The target was an SRPBCC domain-containing protein from Corynebacterium, and the sequence used may represent one domain of it. The site comprised a strand near the amino terminus, the loop leading into it and a neighbouring helical surface rich in basic side chains. The binder was a 113-residue nanobody, numbered sequentially along its chain rather than by an antibody convention. All structures and binding effects described here were predicted, not measured in a laboratory.

Target sequence: MRDFTASFSVPATREEVYEAITKPKTWWDERVEGDAAEQGSEFHYSDDDRYVGFSVKEADDGKRIVWDVEPTDNPKEDHEWDDTSLIFDIEEDESGKTKVNFTHRGMRPHDSGYEEIAKEWRERIAKGLQPLIRRREENSTDS

Starting nanobody sequence: QVQLQESGGGLVQAGGSLRLSCAASGNISDIFEIGWYRQAPGKEREFVAAIANGDVTFYADSVKGRFTISRDNAKNTVYLQMNSLKPEDTAVYYCASNDGDYWGQGTQVTVSS

Predicted complex (target, then binder):
Amino acid sequence: MRDFTASFSVPATREEVYEAITKPKTWWDERVEGDAAEQGSEFHYSDDDRYVGFSVKEADDGKRIVWDVEPTDNPKEDHEWDDTSLIFDIEEDESGKTKVNFTHRGMRPHDSGYEEIAKEWRERIAKGLQPLIRRREENSTDS
Amino acid sequence: QVQLQESGGGLVQAGGSLRLSCAASGNISDIFEIGWYRQAPGKEREFVAAIANGDVTFYADSVKGRFTISRDNAKNTVYLQMNSLKPEDTAVYYCASNDGDYWGQGTQVTVSS
């Protein structure tokens, strides 16, 4: 099994970070549909080629989110994601900023899909989630 | 055009440490991410670690907790601190920008048992 991990720190509160993460429509893809925030809820990611369904296994406000990948009947289901989980751990770092640790846990080691998923996560985290939180914090201090 | 220049490879005993450097020059405004990849004899090249804008860091599972990626923006240099080295870390290490748009020449890291 192979995990993908990403980490960053932002000058936002843990609650602000948690809220941003649980709205994947804003940072991952606008085609995400469903509820990614409430424990026991379901949501999915979909594009022209693929479909991935999720359930919210853990939702601890300001601390942790766990999304489990769920099997679906959708014919575009991307089986590269089978039996994996997306995990966000949120904590205060040494400088008083909020640190996010993201893990996509349980990917298979011999699958060329790992490298593609990892590349997509580097894009989504570094160009989507982190800058969104940073910009929201900058704008709120200007009000 | 971006140029990447690696340094810091060498021979080290298991349990030892090395620090690799990747100095970037040229059109560095085009660089979003610098990453390290490695290739051992008879294996495919694999991702090791990367650092992107906003100091977002990424690690492969096999190196997490042992390797630390960092950068000095003033020097346009990315560092890979490799601690607790194992014989299976033996490989040619390459730095690359933007997931392979530009590559360094590679530097050999050899960890003796």

In the starting model, the nanobody's CDR2 lay along the target strand, with Thr57 hydrogen-bonded to the target's Ser7 backbone to backbone. On either side of it, Val56 rested against the target's Phe8, Ala126 and Gln130, and Phe58 against Phe4, Ala6 and Arg122. In CDR1, Phe32 contacted the target's Ala126 and Lys127, while Glu33 formed a salt bridge with Arg122. Asp99 in CDR3 paired with the target's Lys119 and Arg122. From the framework, Lys64 touched the target's Thr5, and Asp61 sat against the like-charged Asp3. Every change below was made in the nanobody, on the best design so far.

The first trial introduced Ala52Gly in CDR2, and predicted engagement with the target faded sharply. Ala52 had only grazed the target's Ala126, yet with glycine the nanobody could no longer be placed reliably. So slight a contact does not explain the loss. Glycine may have loosened the loop by removing a methyl group and allowing more backbone freedom.

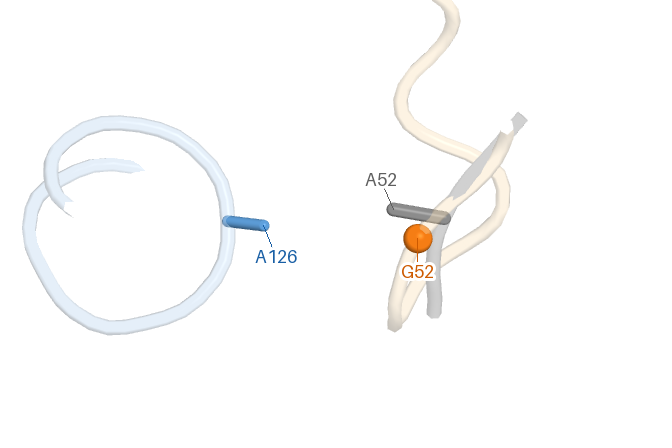
Ala52Gly near the target's Ala126, with the old side chain in gray, the new residue in orange and target residues in blue. Here and below, any dashes link polar atoms that lie close in one sampled model; the text counts only contacts that most of the models share.

The second trial, Glu33Trp in CDR1, gave reason to expect binding that was neither stronger nor weaker. The salt bridge to the target's Arg122 disappeared, and the indole ring instead lay against Arg122, Glu123, Ala126 and Lys127. Either the broader contact offset the lost charge pair, or neither contributed much. Glu33 was retained.

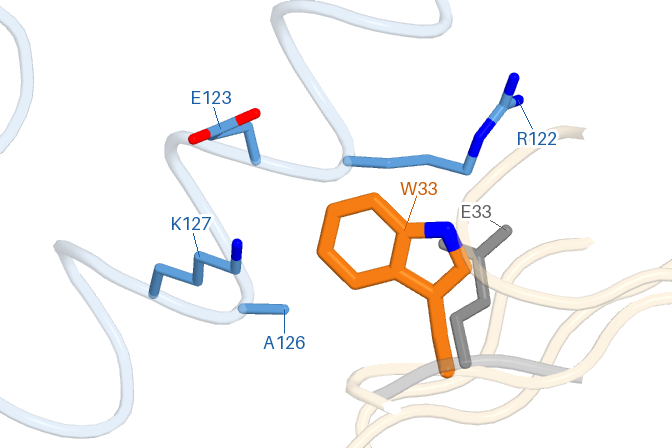
Glu33Trp with the target's Arg122, Glu123, Ala126 and Lys127.

For Phe32Leu, the third trial, the takeaway was that predicted binding deteriorated. The phenylalanine ring had covered the target's Ala126 and Lys127, whereas leucine made only marginal contact with Lys127. The smaller side chain apparently gave up that packing without supplying another interaction, and the change was dropped.

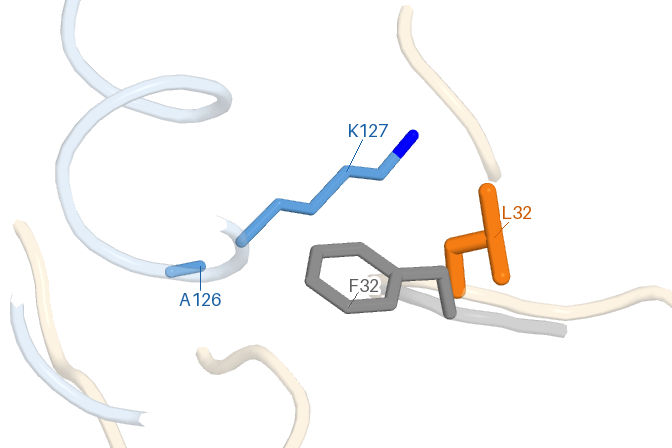
Phe32Leu beside the target's Ala126 and Lys127.

When Val56Asn was introduced into CDR2 in the fourth trial, binding was predicted to weaken greatly. Valine had sat between strand and helix, against the target's Phe8, Ala126 and Gln130, and the variant yielded no dependable binding arrangement. An amide is costly to bury without hydrogen-bond partners and probably suited this largely nonpolar spot poorly. The starting design remained the best design so far.

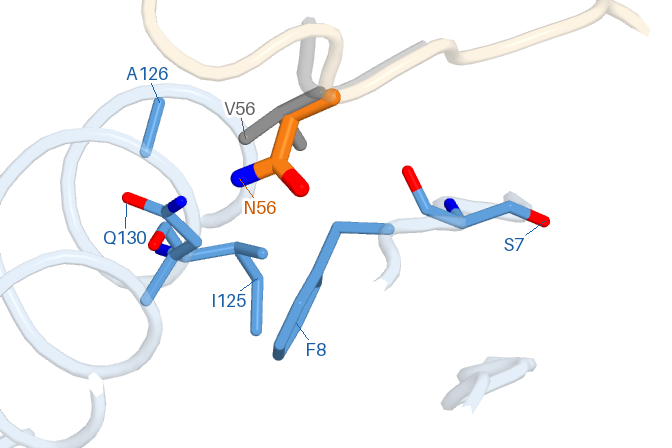
Val56Asn, laid onto the earlier design's pose, with the target's Ser7, Phe8, Ile125, Ala126 and Gln130.

The fifth trial combined Ala52Ser/Thr57Leu/Asn98Asp, and the variant's modelled engagement with the target intensified. The changed residues themselves behaved much as before. Ser52 still only brushed the target's Ala126, Leu57 kept the backbone bond to Ser7, and Asp98 in CDR3 had no persistent target contact. Elsewhere, the backbone of the nanobody's Gly54 gained a hydrogen bond to the target's Gln130, while Asp99 lost its salt bridge to Lys119. CDR2 may have settled a little differently, but no single change could be credited. All three were carried forward.

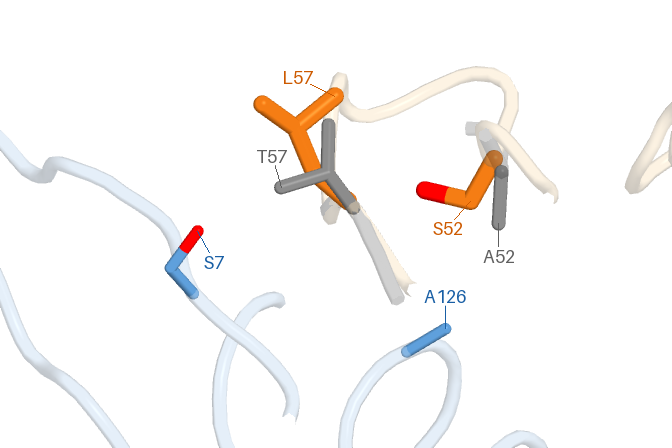
Thr57Leu and Ala52Ser with the target's Ser7 and Ala126.

With Val56Leu, the sixth trial, there was reason to expect much weaker binding. No reliable complex was obtained to replace the one in which valine met the target's Phe8, Ala126 and Gln130. Leucine is also hydrophobic, so nonpolar character alone was evidently insufficient. It is longer than valine and branches farther from the backbone, which may have spoiled a close fit.

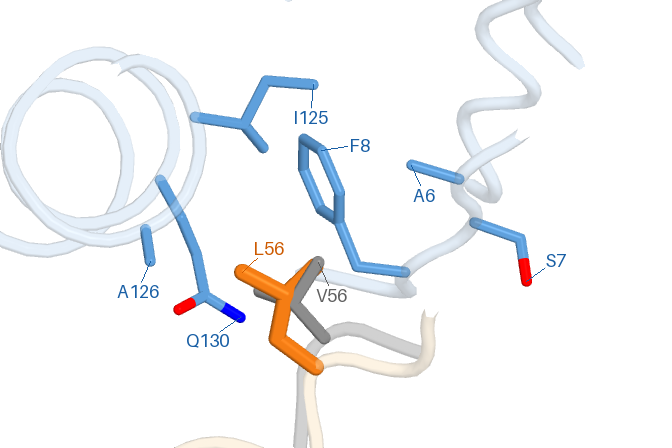
Val56Leu among the target's Ala6, Ser7, Phe8, Ile125, Ala126 and Gln130.

The seventh trial tested Leu57Val, and predicted binding deteriorated. Valine preserved the backbone bond to the target's Ser7 and added packing against that residue, and the nanobody's Asp99 regained its salt bridge to Lys119. These contacts do not account for the decline, particularly since valine usually suits strands well. Leu57 stayed.

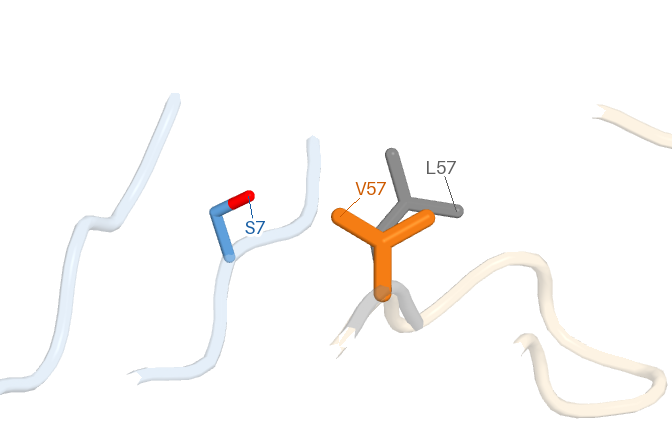
Leu57Val next to the target's Ser7.

When Gly54Gln was introduced into CDR2 in the eighth trial, binding was expected to stay about the same. The backbone hydrogen bond to the target's Gln130 persisted, and glutamine added a hydrogen bond to Arg134. Such a bond at the edge of an interface competes with water, which may be why it brought no clear benefit. The change was not adopted.

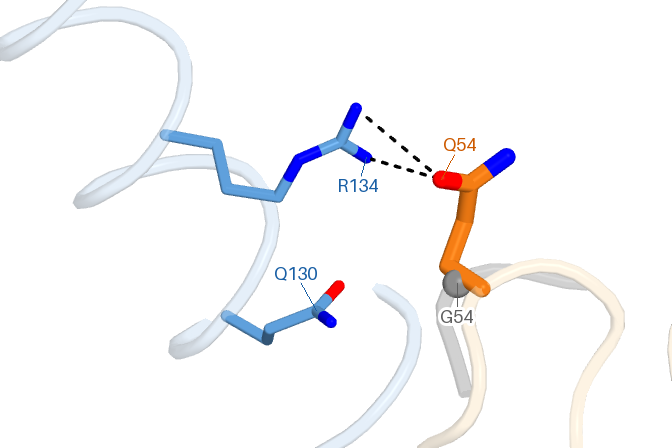
Gly54Gln with the target's Gln130 and Arg134.

In the ninth trial, Phe32Leu/Leu57Val/Phe58Leu, predicted engagement fell away steeply. The variant had no trustworthy placement on the target. The first two changes had each been unfavorable alone, and the third removed the ring that lay against the target's Phe4, Ala6, Arg122 and Ala126. Losing aromatic packing in both CDR1 and CDR2 plausibly compounded the damage, although the share due to Phe58Leu was not isolated.

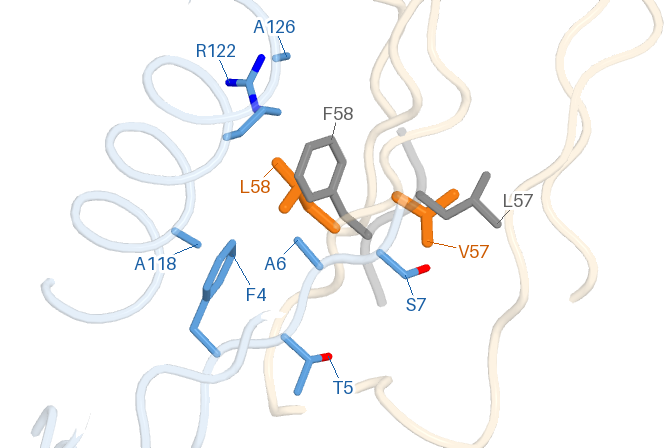
Phe58Leu and Leu57Val with the target's Phe4, Thr5, Ala6, Ser7, Ala118, Arg122 and Ala126.

The tenth trial, Val56Met/Phe58Leu/Asp99Tyr, gave grounds to expect far weaker binding. Again no convincing complex emerged. The changes put a long, flexible side chain where valine had met the target's Phe8, took away the ring beside Phe4, and removed the carboxylate paired with Arg122. Any of these could have contributed, and none was kept.

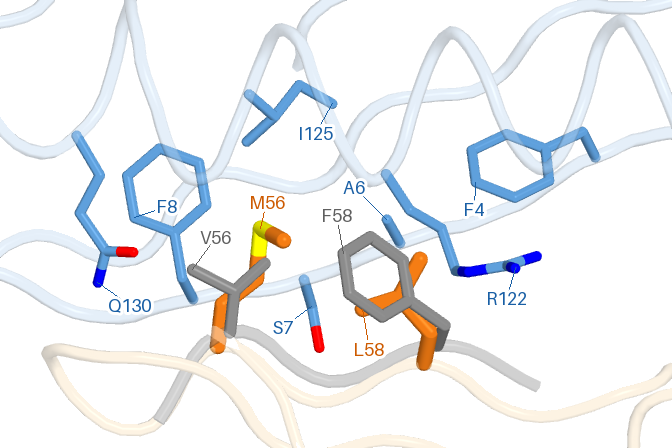
Val56Met and Phe58Leu with the target's Phe4, Ala6, Ser7, Phe8, Arg122, Ile125 and Gln130.

The takeaway for Val56Ile, the eleventh trial, was a decline in predicted binding. Isoleucine kept valine's contacts with the target's Phe8, Ala126 and Gln130 and also reached Ile125. The nanobody's Tyr59 gained a backbone-to-backbone bond with the target's Thr5, but Phe58 lost contact with Ala126. Sharing valine's branching at the beta carbon may have let isoleucine fare better than leucine, while its extra carbon seemed to disturb the neighbouring packing. Val56 was retained.

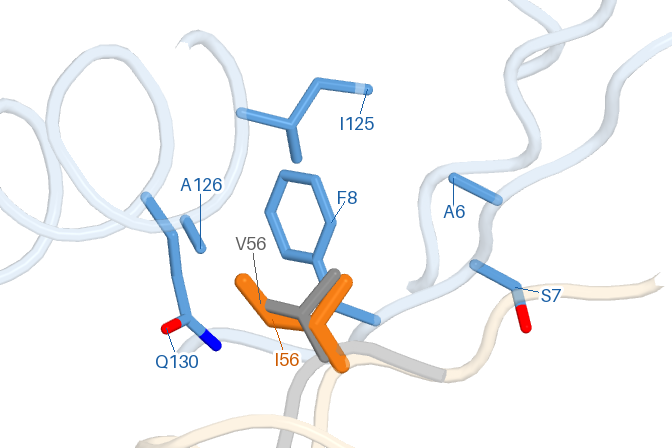
Val56Ile among the target's Ala6, Ser7, Phe8, Ile125, Ala126 and Gln130.

With Leu57Asn/Phe58His/Tyr59Phe introduced into CDR2 in the twelfth trial, binding was predicted to weaken markedly. Asn57 held the backbone bond to the target's Ser7 and packed against it. His58 still touched Phe4, Ala6 and Arg122 but not Ala126, and Phe59 only skimmed Thr5, to which Tyr59 had made a backbone hydrogen bond. The nanobody's Val56 gained contact with Ile125, while Asp99 lost both Lys119 and Arg122. A smaller, more polar ring at position 58 was one plausible cause, but the three changes could not be separated.

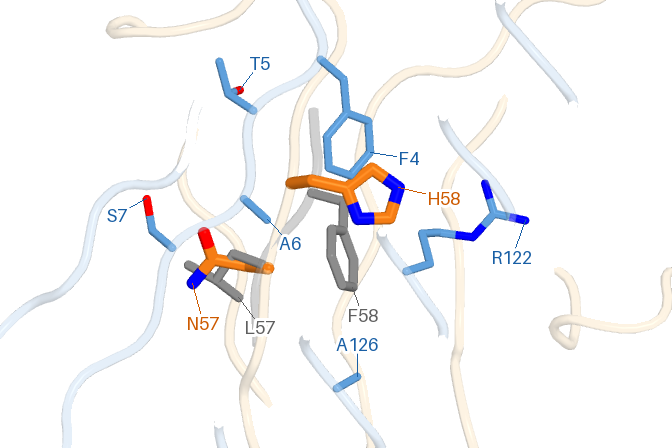
Phe58His and Leu57Asn with the target's Phe4, Thr5, Ala6, Ser7, Arg122 and Ala126.

The thirteenth trial repeated Val56Asn, now on the design carrying Ala52Ser/Thr57Leu/Asn98Asp, and modelled engagement again faded sharply. With valine gone from beside the target's Phe8, Ala126 and Gln130, no reliable placement was found. The same result in two backgrounds supported the inference that this position needed a compact nonpolar side chain.

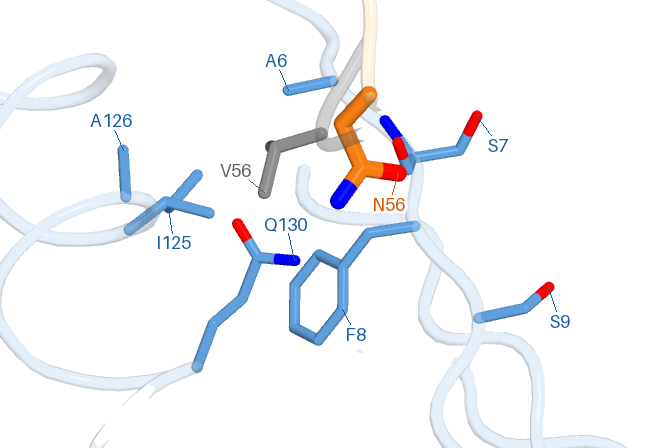
Val56Asn with the target's Ala6, Ser7, Phe8, Ser9, Ile125, Ala126 and Gln130.

There was reason to expect weaker binding from Phe58Arg, the fourteenth trial. Arginine still reached the target's Phe4, Ala6 and Arg122, but it lost Ala126 and brought a positive charge close to that of Arg122. The nanobody's Glu33 gained packing against Arg122, and Asp99 lost its contact with Lys119. Charge repulsion and the absence of a flat hydrophobic ring probably both counted against the change, which was discarded.

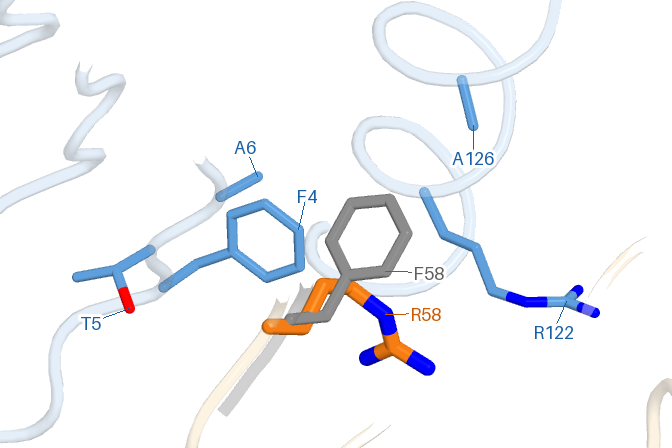
Phe58Arg with the target's Phe4, Thr5, Ala6, Arg122 and Ala126.

The fifteenth trial made the change Glu33Val, and predicted binding improved. The salt bridge to the target's Arg122 was lost and valine made no lasting target contact, so the contacts did not explain the gain. Together with the neutral result for tryptophan, this suggested that the bridge was dispensable. A small beta-branched residue may have supported the local backbone better. This variant became the best design so far.

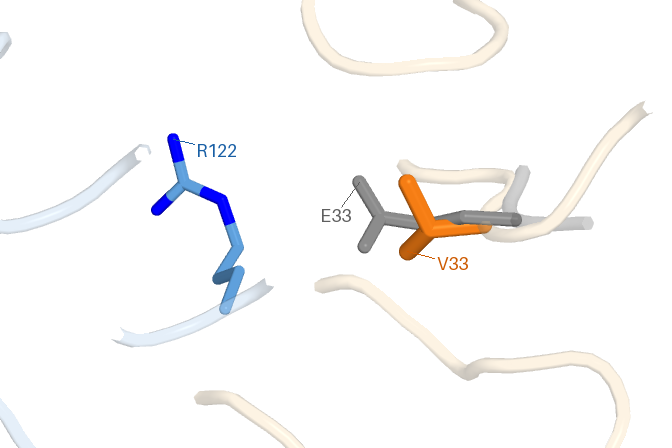
Glu33Val near the target's Arg122.

When Phe32Asp was introduced in the sixteenth trial, binding was predicted to improve. Aspartate gave up the ring's contact with the target's Ala126 but stayed against Lys127 and formed a salt bridge with it. In CDR3, Asp98 now packed and paired with the target's Arg122, while Asp99 lost its contacts with Lys119 and Arg122. Unlike leucine, tested in an earlier background, aspartate offered a complementary charge in exchange for the ring, which probably suited this basic surface. The change was kept.

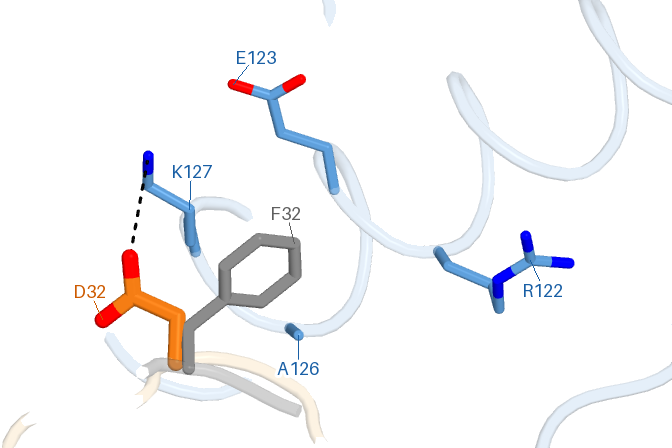
Phe32Asp with the target's Arg122, Glu123, Ala126 and Lys127.

The best design overall carried Phe32Asp/Glu33Val/Ala52Ser/Thr57Leu/Asn98Asp. It was predicted to bind far better than the starting nanobody, and its interface was modelled with confidence.

Final nanobody sequence: QVQLQESGGGLVQAGGSLRLSCAASGNISDIDVIGWYRQAPGKEREFVAAISNGDVLFYADSVKGRFTISRDNAKNTVYLQMNSLKPEDTAVYYCASDDGDYWGQGTQVTVSS

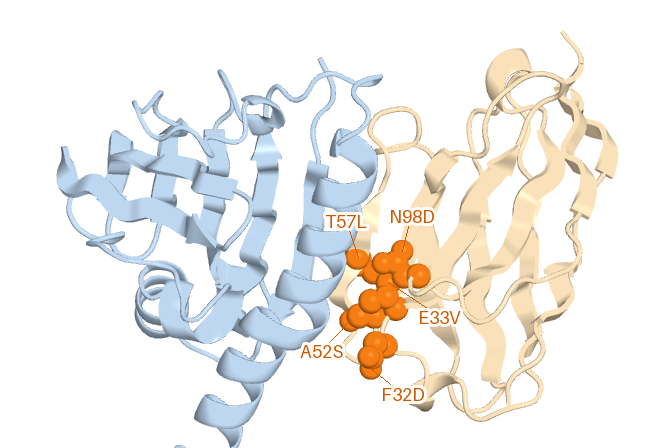
The whole final complex, with the target in pale blue, the nanobody in pale orange and the side chains that differ from the start as orange spheres.

For this target, the predictions favored an interface built around CDR2, with backbone hydrogen bonds from nanobody positions 54, 57 and 59 to the target's Gln130, Ser7 and Thr5. Position 56 was best served by valine against the target's Phe8 and Gln130, and position 58 by phenylalanine against Phe4, Ala6, Arg122, Ile125 and Ala126. Leucine was preferred to valine at position 57. Along the basic helix, the predictions favored acidic side chains at position 32, facing Lys127, and probably at 98, facing Arg122, although Asn98Asp was never tested alone. Position 33 did better with a small valine than with a charged or bulky residue. In the framework, Phe47 touched the target's Arg122 and Asp61 bonded to the backbone of Asp3, but neither was varied.

The predictions disfavored glycine at position 52, polar or larger side chains at 56, a positive charge at 58 and leucine at 32. Added contacts alone, as at positions 33, 54 and 56, did not improve predicted binding. A close fit between strand and helix, with suitably placed negative charges nearby, appeared to matter more.